Reading a Nanobody Interface with a Cupin Protein

The starting design was a 124-residue nanobody modelled across the strands and loops of its target, a cupin domain-containing protein from Eubacteriales.

Target: MPYGQKIDAYQNPKEDFGDSEIYRAVQTDQIGCGLLKLEPGGTAGYDAGHQNADEVFYIVKGTARIHYPDTGRSVILHESEFIMNYRDRPHVVSNPGDETLILLFACCADR

Starting binder: QVQLVESGGGLVQPGGSLRLSCAASGFTFSSSMMAWFRQAPGKEREGVSWLGSKSDSTTYVDSVKDRFTISRHNANNTVYLQMNMLKPEDTAIYYCAAFVYVKRGGRDEEKEYWGQGTQVTVSS

Structure prediction before any mutation:
């Protein structure tokens, strides 16, 4: 067994959705994480939230809008900022800025 | 002055189709996310579809995916919602919304604007 596994998410196969790309880094039965890359003006797909699983976002580069469809409210995040998306909370990520958004996401396993 | 004016609602039978329009004015499309929301009787307003500032950047709630299509026509600042295979549970007032991101002086703001709504009723 490796002592620790170094992972470069950009060397994994990307999931390409047009304006958004996902580069998964870790996918286990307990945790998943990766990078979302989103071009200016783009939106990521609707996420209904994970049952009994919280998710954390961290902004590596750029500006993110985290929109909550159930309230119609949004939070703007800049580089180095975190947000926790509570379990079962739907959200939509979009890039309102003028540079590429790079966002780390980490989620405990869906139960 | 920002205005969002919805049209195209009406009464339709299950399985039918409607196309909603939202005429927008008074803001810059290039920095805005456009969306459709709906509110059924006795329920909270919920988001349905989102359109980024790029013309092919679209997102939908699961319950309408593959039945509804959001689009824009930039020449006349109009956003559309094509609704196919309509079901009774799609009955609601549909609202057009705009989320306008403004960056000024090292500070940024997001403004939200809402239309007055158009009624869609799906009933046999």
């Amino acid at each position: 067994m490796p002592y620790g596994q170094k992972i470069d998410a950009y060397q994994n196969p990307k999931e390409d959705f047009g304006d958004s790309e996902i580069y998964r880094a870790v996918q286990t039965d307990q945790i998943g994480c990766g990078l979302l890359k989103l071009e200016p003006g783009g939106t990521a797909g609707y996420d209904a939230g994970h049952q009994n699983a919280d998710e954390v976002f961290y902004i590596v580069k750029g500006t993110a809008r985290i929109h909550y469809p159930d309230t119609g409210r949004s939070v703007i995040l800049h580089e180095s900022e975190f947000i926790m998306n509570y379990r079962d909370r739907p959200h939509v990520v979009s890039n309102p800025g003028d540079e590429t958004l790079i966002l780390l996401f980490a989620c405990c396993a869906d139960r | 002055q920002v205005q969002l004016v919805e049209s195209g609602g009406g009464l339709v039978q299950p399985g039918g189709s409607l196309r909603l329009s939202c005429a927008a004015s008074g803001f810059t499309f290039s920095s805005s996310m456009m969306a459709w929301f709906r509110q059924a009787p006795g329920k909270e307003r919920e988001g349905v579809s989102w359109l980024g500032s790029k013309s092919d950047s679209t997102t939908y709630v699961d319950s309408v995916k593959d039945r509804f299509t959001i689009s824009r026509h930039n020449a006349n600042n109009t956003v559309y919602l094509q609704m196919n295979m309509l079901k009774p549970e799609d009955t609601a007032i549909y609202y057009c919304a705009a989320f306008v991101y403004v960056k000024r002086g090292g500070r940024d703001e997001e403004k939200e604007y809402w239309g007055q709504g158009t009624q869609v009723t799906v009933s046999s």

The binder's W50 lay against target Y46, H67, P69 and V92. Further along CDR2, S53 and S57 hydrogen-bonded to the target's G41–T43 loop, while in CDR3, Y101 covered target T63, I76 and P96, and E110 paired with target R65. Numbering runs sequentially along each chain, without an antibody scheme. All structures and binding outcomes here were computed, not measured. Each design was made from, and compared with, the best so far, called the baseline.

1. With S53Y, S57L and F99Y, predicted binding went down sharply. No reliable pose emerged. Both serines had fitted closely against the target loop, so larger side chains may have crowded it, and leucine could not replace S57's hydrogen bond to target D19.

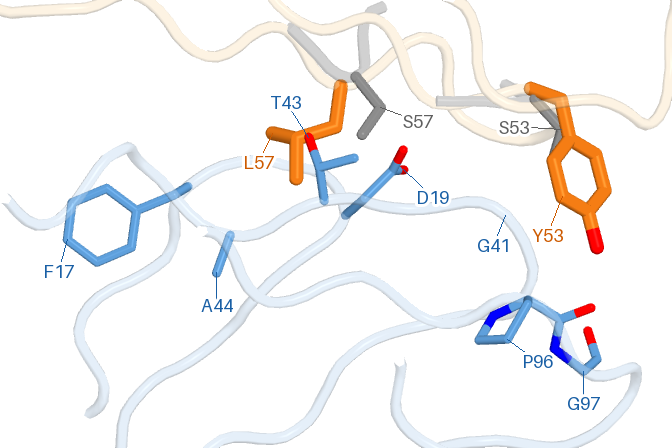
S57L and S53Y overlaid on the earlier pose near target D19, G41 and T43, with old side chains gray, new ones orange and target residues blue. Throughout, dashed lines are the polar contacts of just the one model drawn; the discussion ignores those that don't recur across predictions.

2. Computed scoring placed M33E with T59Y below the baseline. M33 had rested on target R65 and H67, and T59 had hydrogen-bonded to target T43. The new placement was uncertain; either the added charge or the added bulk could have been responsible.

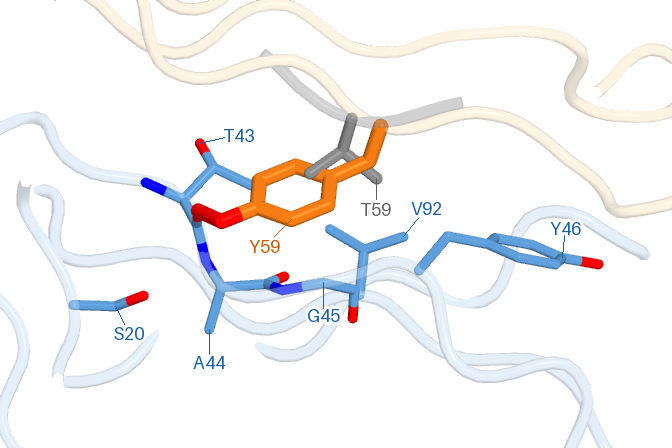
T59Y beside target T43, G45 and Y46.

3. Introducing S57G and E110D left predicted affinity about unchanged, and the baseline stayed. Glycine gave up the hydrogen bonds to target D19 and T43, while the shorter D110 kept the salt bridge to target R65. The serine's bonds therefore seemed dispensable, at least in this pairing.

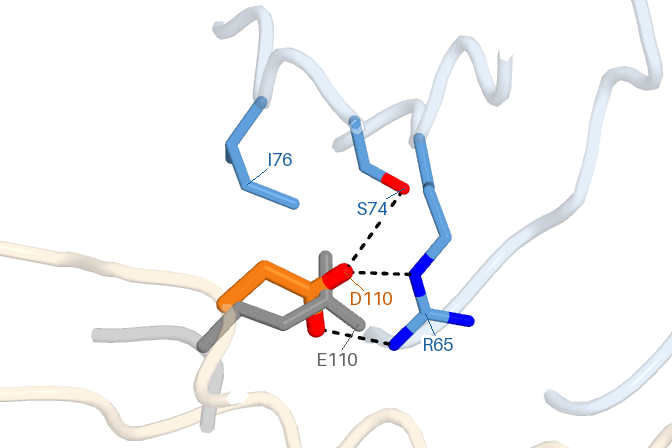
E110D beside target R65, S74 and I76.

4. Edited by S53Y and Y101W, the binder was predicted to bind far less strongly. It had no dependable pose. Both edits enlarged contacting residues, one by target G41 and one by target P96. This second loss involving S53Y cast suspicion on it without isolating it.

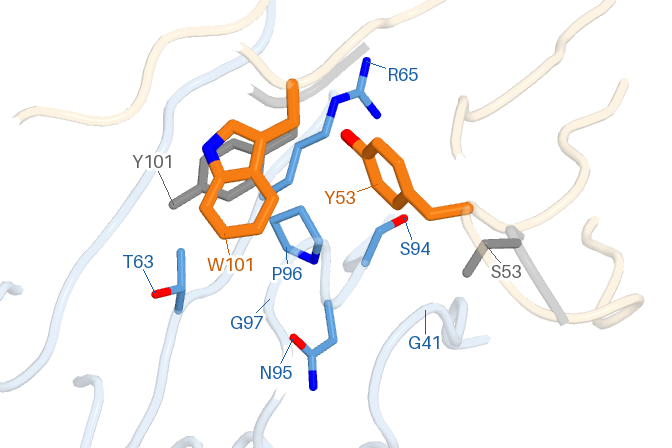
Y101W and S53Y with target G41, T63 and P96.

5. The predicted effect of F99R, Y101N and D108G was a large reduction in target engagement. The complex could not be modelled confidently. The edits removed the rings lying on target H67 and I76 and the side chain reaching target H78, plausibly dismantling much of CDR3's hold.

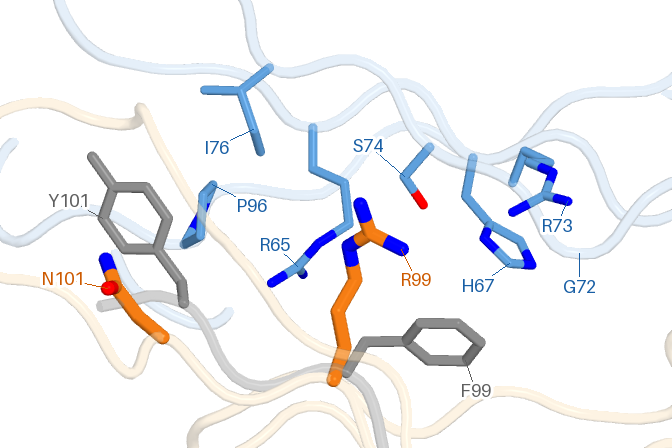
F99R and Y101N overlaid on the earlier pose, near target R65, H67 and I76.

6. With G52K and D56M, predicted binding fell steeply, and the pose was unresolved. G52 had only grazed target G41 and T43, as D56 had target D19. With so little contact to lose, a lack of room for lysine was one possible cause.

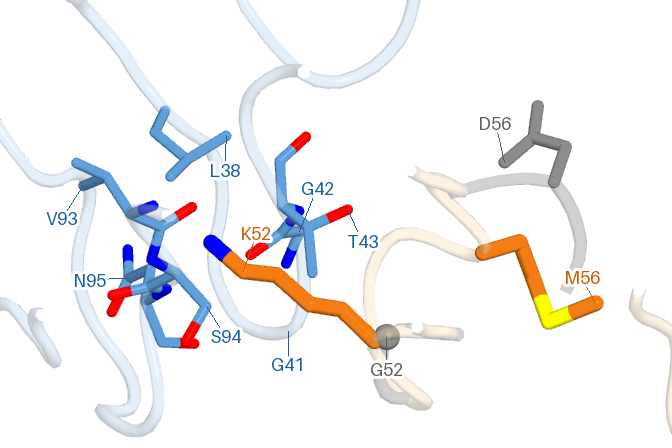
G52K and D56M overlaid on the earlier pose, near target G41, G42 and T43.

7. Computed scoring put G52S, D56G and S57I far below the baseline. No trustworthy pose was available to explain why. Since glycine had been tolerated at binder position 57, the branched bulk of isoleucine beside target G42 seemed a likelier problem than the missing hydroxyl, though the other edits may have contributed.

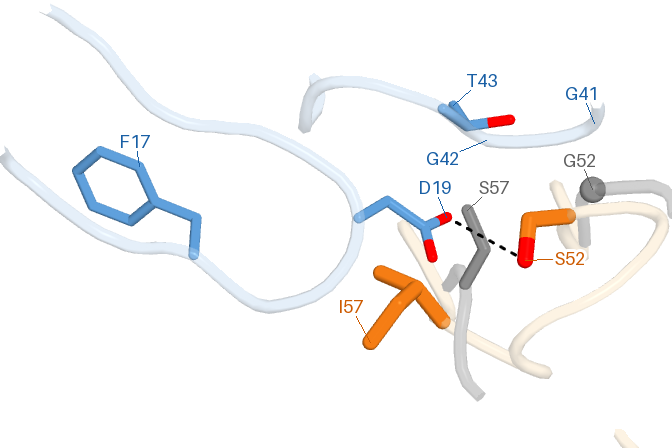
S57I and G52S beside target D19, G42 and T43.

8. Introducing W50Y and K54R increased predicted affinity, and this design became the baseline. Y50 kept tryptophan's packing partners and its hydrogen bond to target H67. R54 lay on target G41, whereas lysine had lain on target D19. Binder G47 also gained a backbone hydrogen bond to target Y46, and binder T59 reached target V92. The gain may have reflected closer seating, but neither edit could be credited alone.

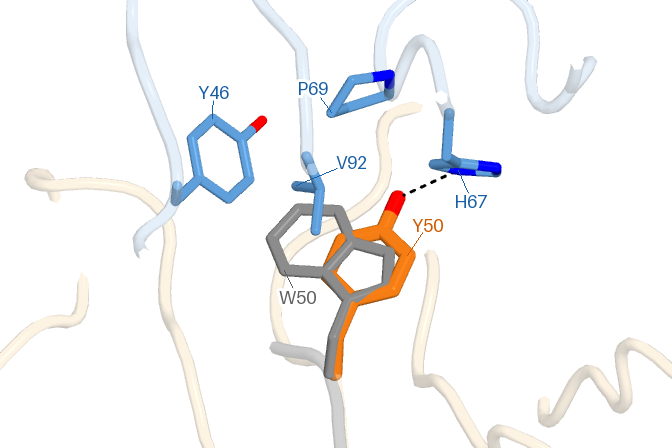
W50Y among target Y46, H67, P69 and V92.

9. Edited by G52S, D56G and Y101H, the binder was expected to bind less strongly. S52 made hydrogen bonds to target D19 and G41, but the pose shifted. H101 left target T63 and I76, touching the P96–D98 stretch instead, while binder M33 lost target R65 and binder Y50 lost target Y46. The new bonds apparently did not repay the lost packing.

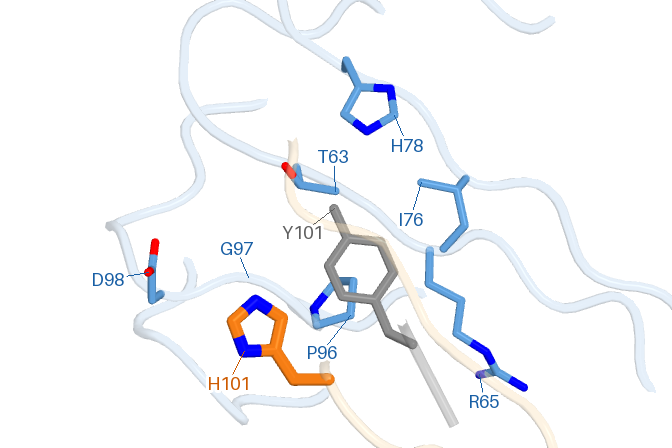
Y101H with target T63, I76, P96 and D98.

10. The predicted effect of Y50W, F99Y and E110D was improved engagement, and all three passed into the baseline alongside R54. The restored W50 and the shortened D110 kept the same partners. Y99 still lay on target H67, but also touched target G72 and hydrogen-bonded to its backbone. Framework contacts grew too: binder F37 reached target H67 and P69, and binder W114 reached target G72. The new hydroxyl offered a plausible, unisolated explanation.

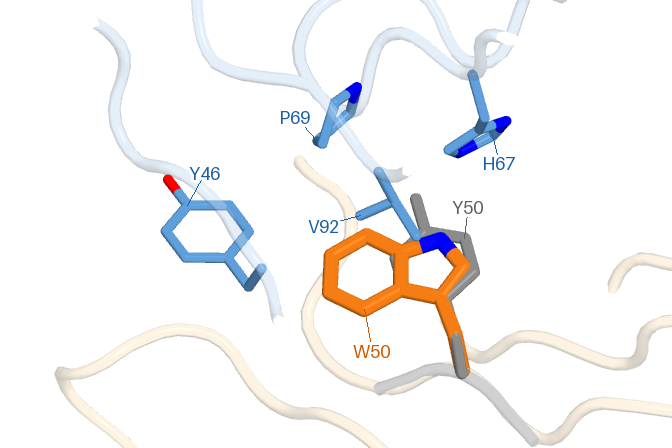
Y50W among target Y46, H67, P69 and V92.

11. With T59K, Y99V and E112D, predicted binding dropped greatly, leaving no convincing pose. Valine probably could not span target H67 and G72 as tyrosine had. Lysine may also have fitted poorly by target G45 and Y46, and shortening E112 may have strained its salt bridge to target R73.

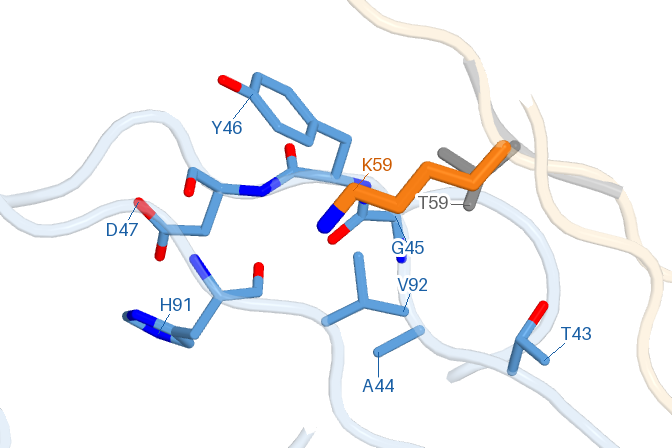
T59K overlaid on the earlier pose, near target G45, Y46 and V92.

12. Computed scoring placed S57G with Y101L below the baseline. G57 again lost the serine's hydrogen bonds, and L101 kept target I76 and P96 but not T63. Because S57G had been tolerated in design 3, the loss of the ring was the likelier cause, although the backgrounds differed.

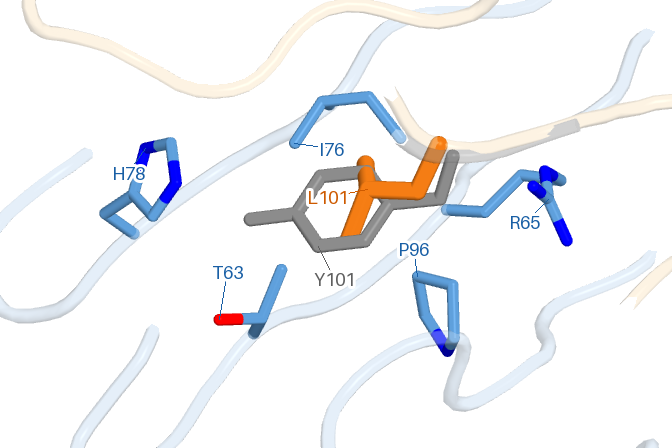
Y101L beside target T63, I76 and P96.

13. Introducing G52L and S57D greatly decreased predicted affinity. L52 pressed on target T43, and D57 traded hydrogen bonds for a negative charge next to target D19. Binder S53 lost its backbone bond to target G41, while binder R54 turned to target D98. Repulsion and crowding probably outweighed that new salt bridge.

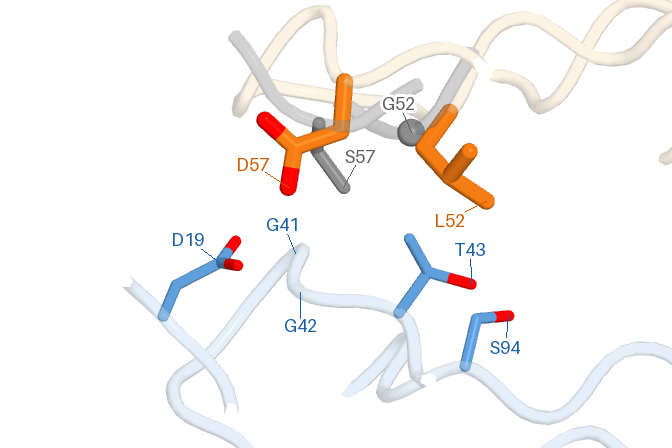
S57D and G52L beside target D19, G41 and T43.

14. Edited by T58H, D108K and D110T, the binder was predicted to bind much more weakly. Its placement was unclear. T58 had made no lasting contact, but the two acids had engaged target H78 and R65, so reversing one charge and removing the other likely spoiled the match to that patch.

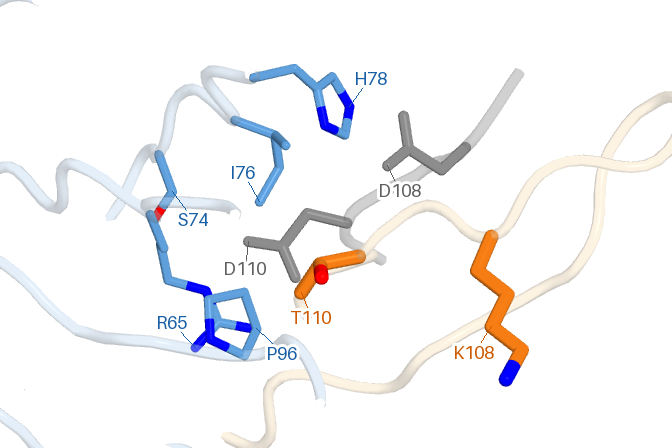
D110T and D108K overlaid on the earlier pose, near target R65, I76 and H78.

15. The predicted effect of Y99F, K103P and R104I was greatly reduced engagement. F99 stayed on target H67 but lost target G72. Binder positions 103 and 104 had no consistent contact before or after. The contacts alone hardly explained so large a fall; proline may have constrained CDR3 unfavorably.

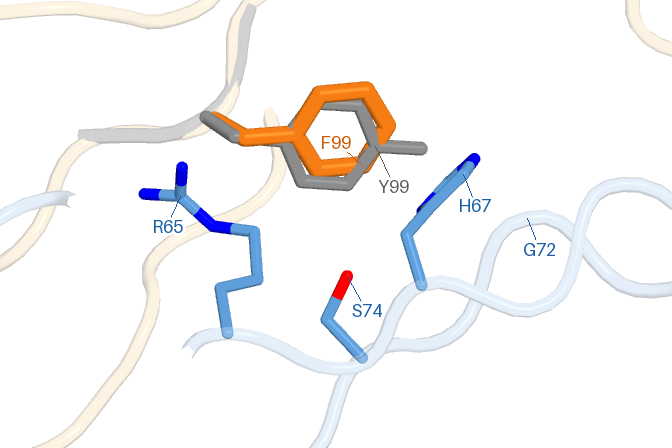
Y99F beside target R65, H67 and G72.

16. With S57D and D110S, predicted binding went far down, and no reliable complex was obtained. An acid again replaced the serine next to target D19, while S110 could not form a salt bridge with target R65. Either change might have been costly.

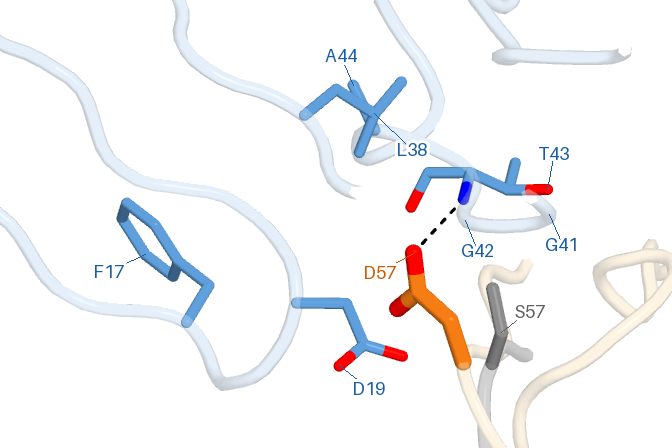
S57D beside target D19, G42 and T43.

17. Computed scoring put S57E, T59N and Y101G far below the baseline. The pose was too uncertain to assign a cause. Glutamate may have repelled target D19, asparagine may have disturbed packing on target Y46, and glycine left no side chain to cover target I76 and P96.

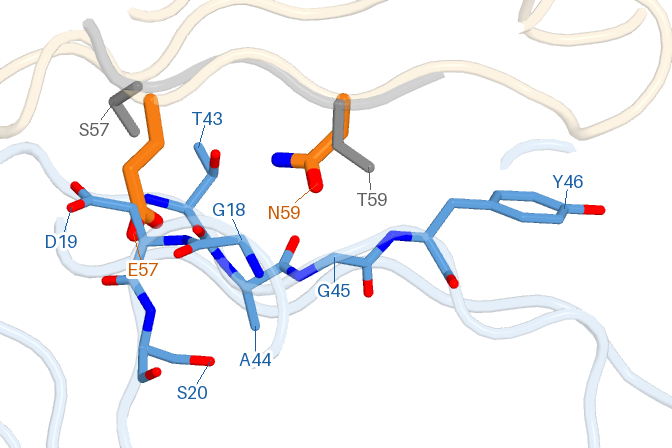
T59N and S57E overlaid on the earlier pose, near target D19, T43 and Y46.

The best overall was design 10, which differed from the start by K54R, F99Y and E110D. Its predicted binding was far better than the start's, with moderate confidence in the modelled interface.

Final binder: QVQLVESGGGLVQPGGSLRLSCAASGFTFSSSMMAWFRQAPGKEREGVSWLGSRSDSTTYVDSVKDRFTISRHNANNTVYLQMNMLKPEDTAIYYCAAYVYVKRGGRDEDKEYWGQGTQVTVSS

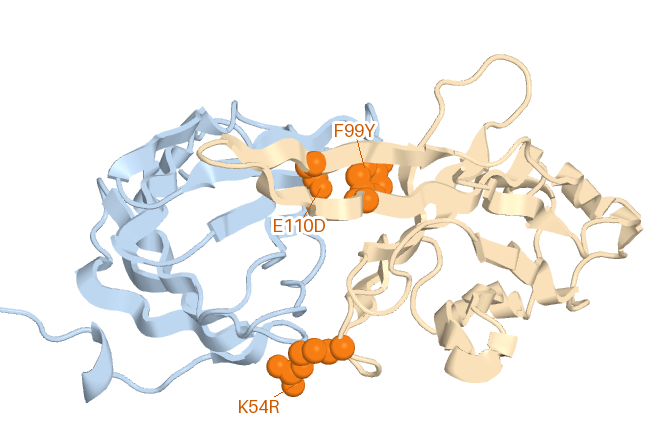
The final complex, with the target pale blue, the binder pale orange and the side chains changed by K54R, F99Y and E110D as orange spheres.

For this target, the predictions favored three aromatic side chains on the binder: tryptophan or tyrosine at 50 over target Y46, H67, P69 and V92; tyrosine at 99, reaching from target H67 to the backbone of G72; and tyrosine at 101 across target T63, I76 and P96. They also favored an acid at binder position 110, of either length, for target R65. The best design further paired binder R54, D108 and E112 with target D19, H78 and R73, respectively.

Along the target's G41–Y46 stretch, the predictions favored small binder residues: G52, S53, T59, and serine or perhaps glycine at 57. They disfavored bulk at those positions, an acid at 57 facing target D19, and stripping CDR3 of its contacting rings or acids. Since every design combined edits, each of these preferences remained an inference.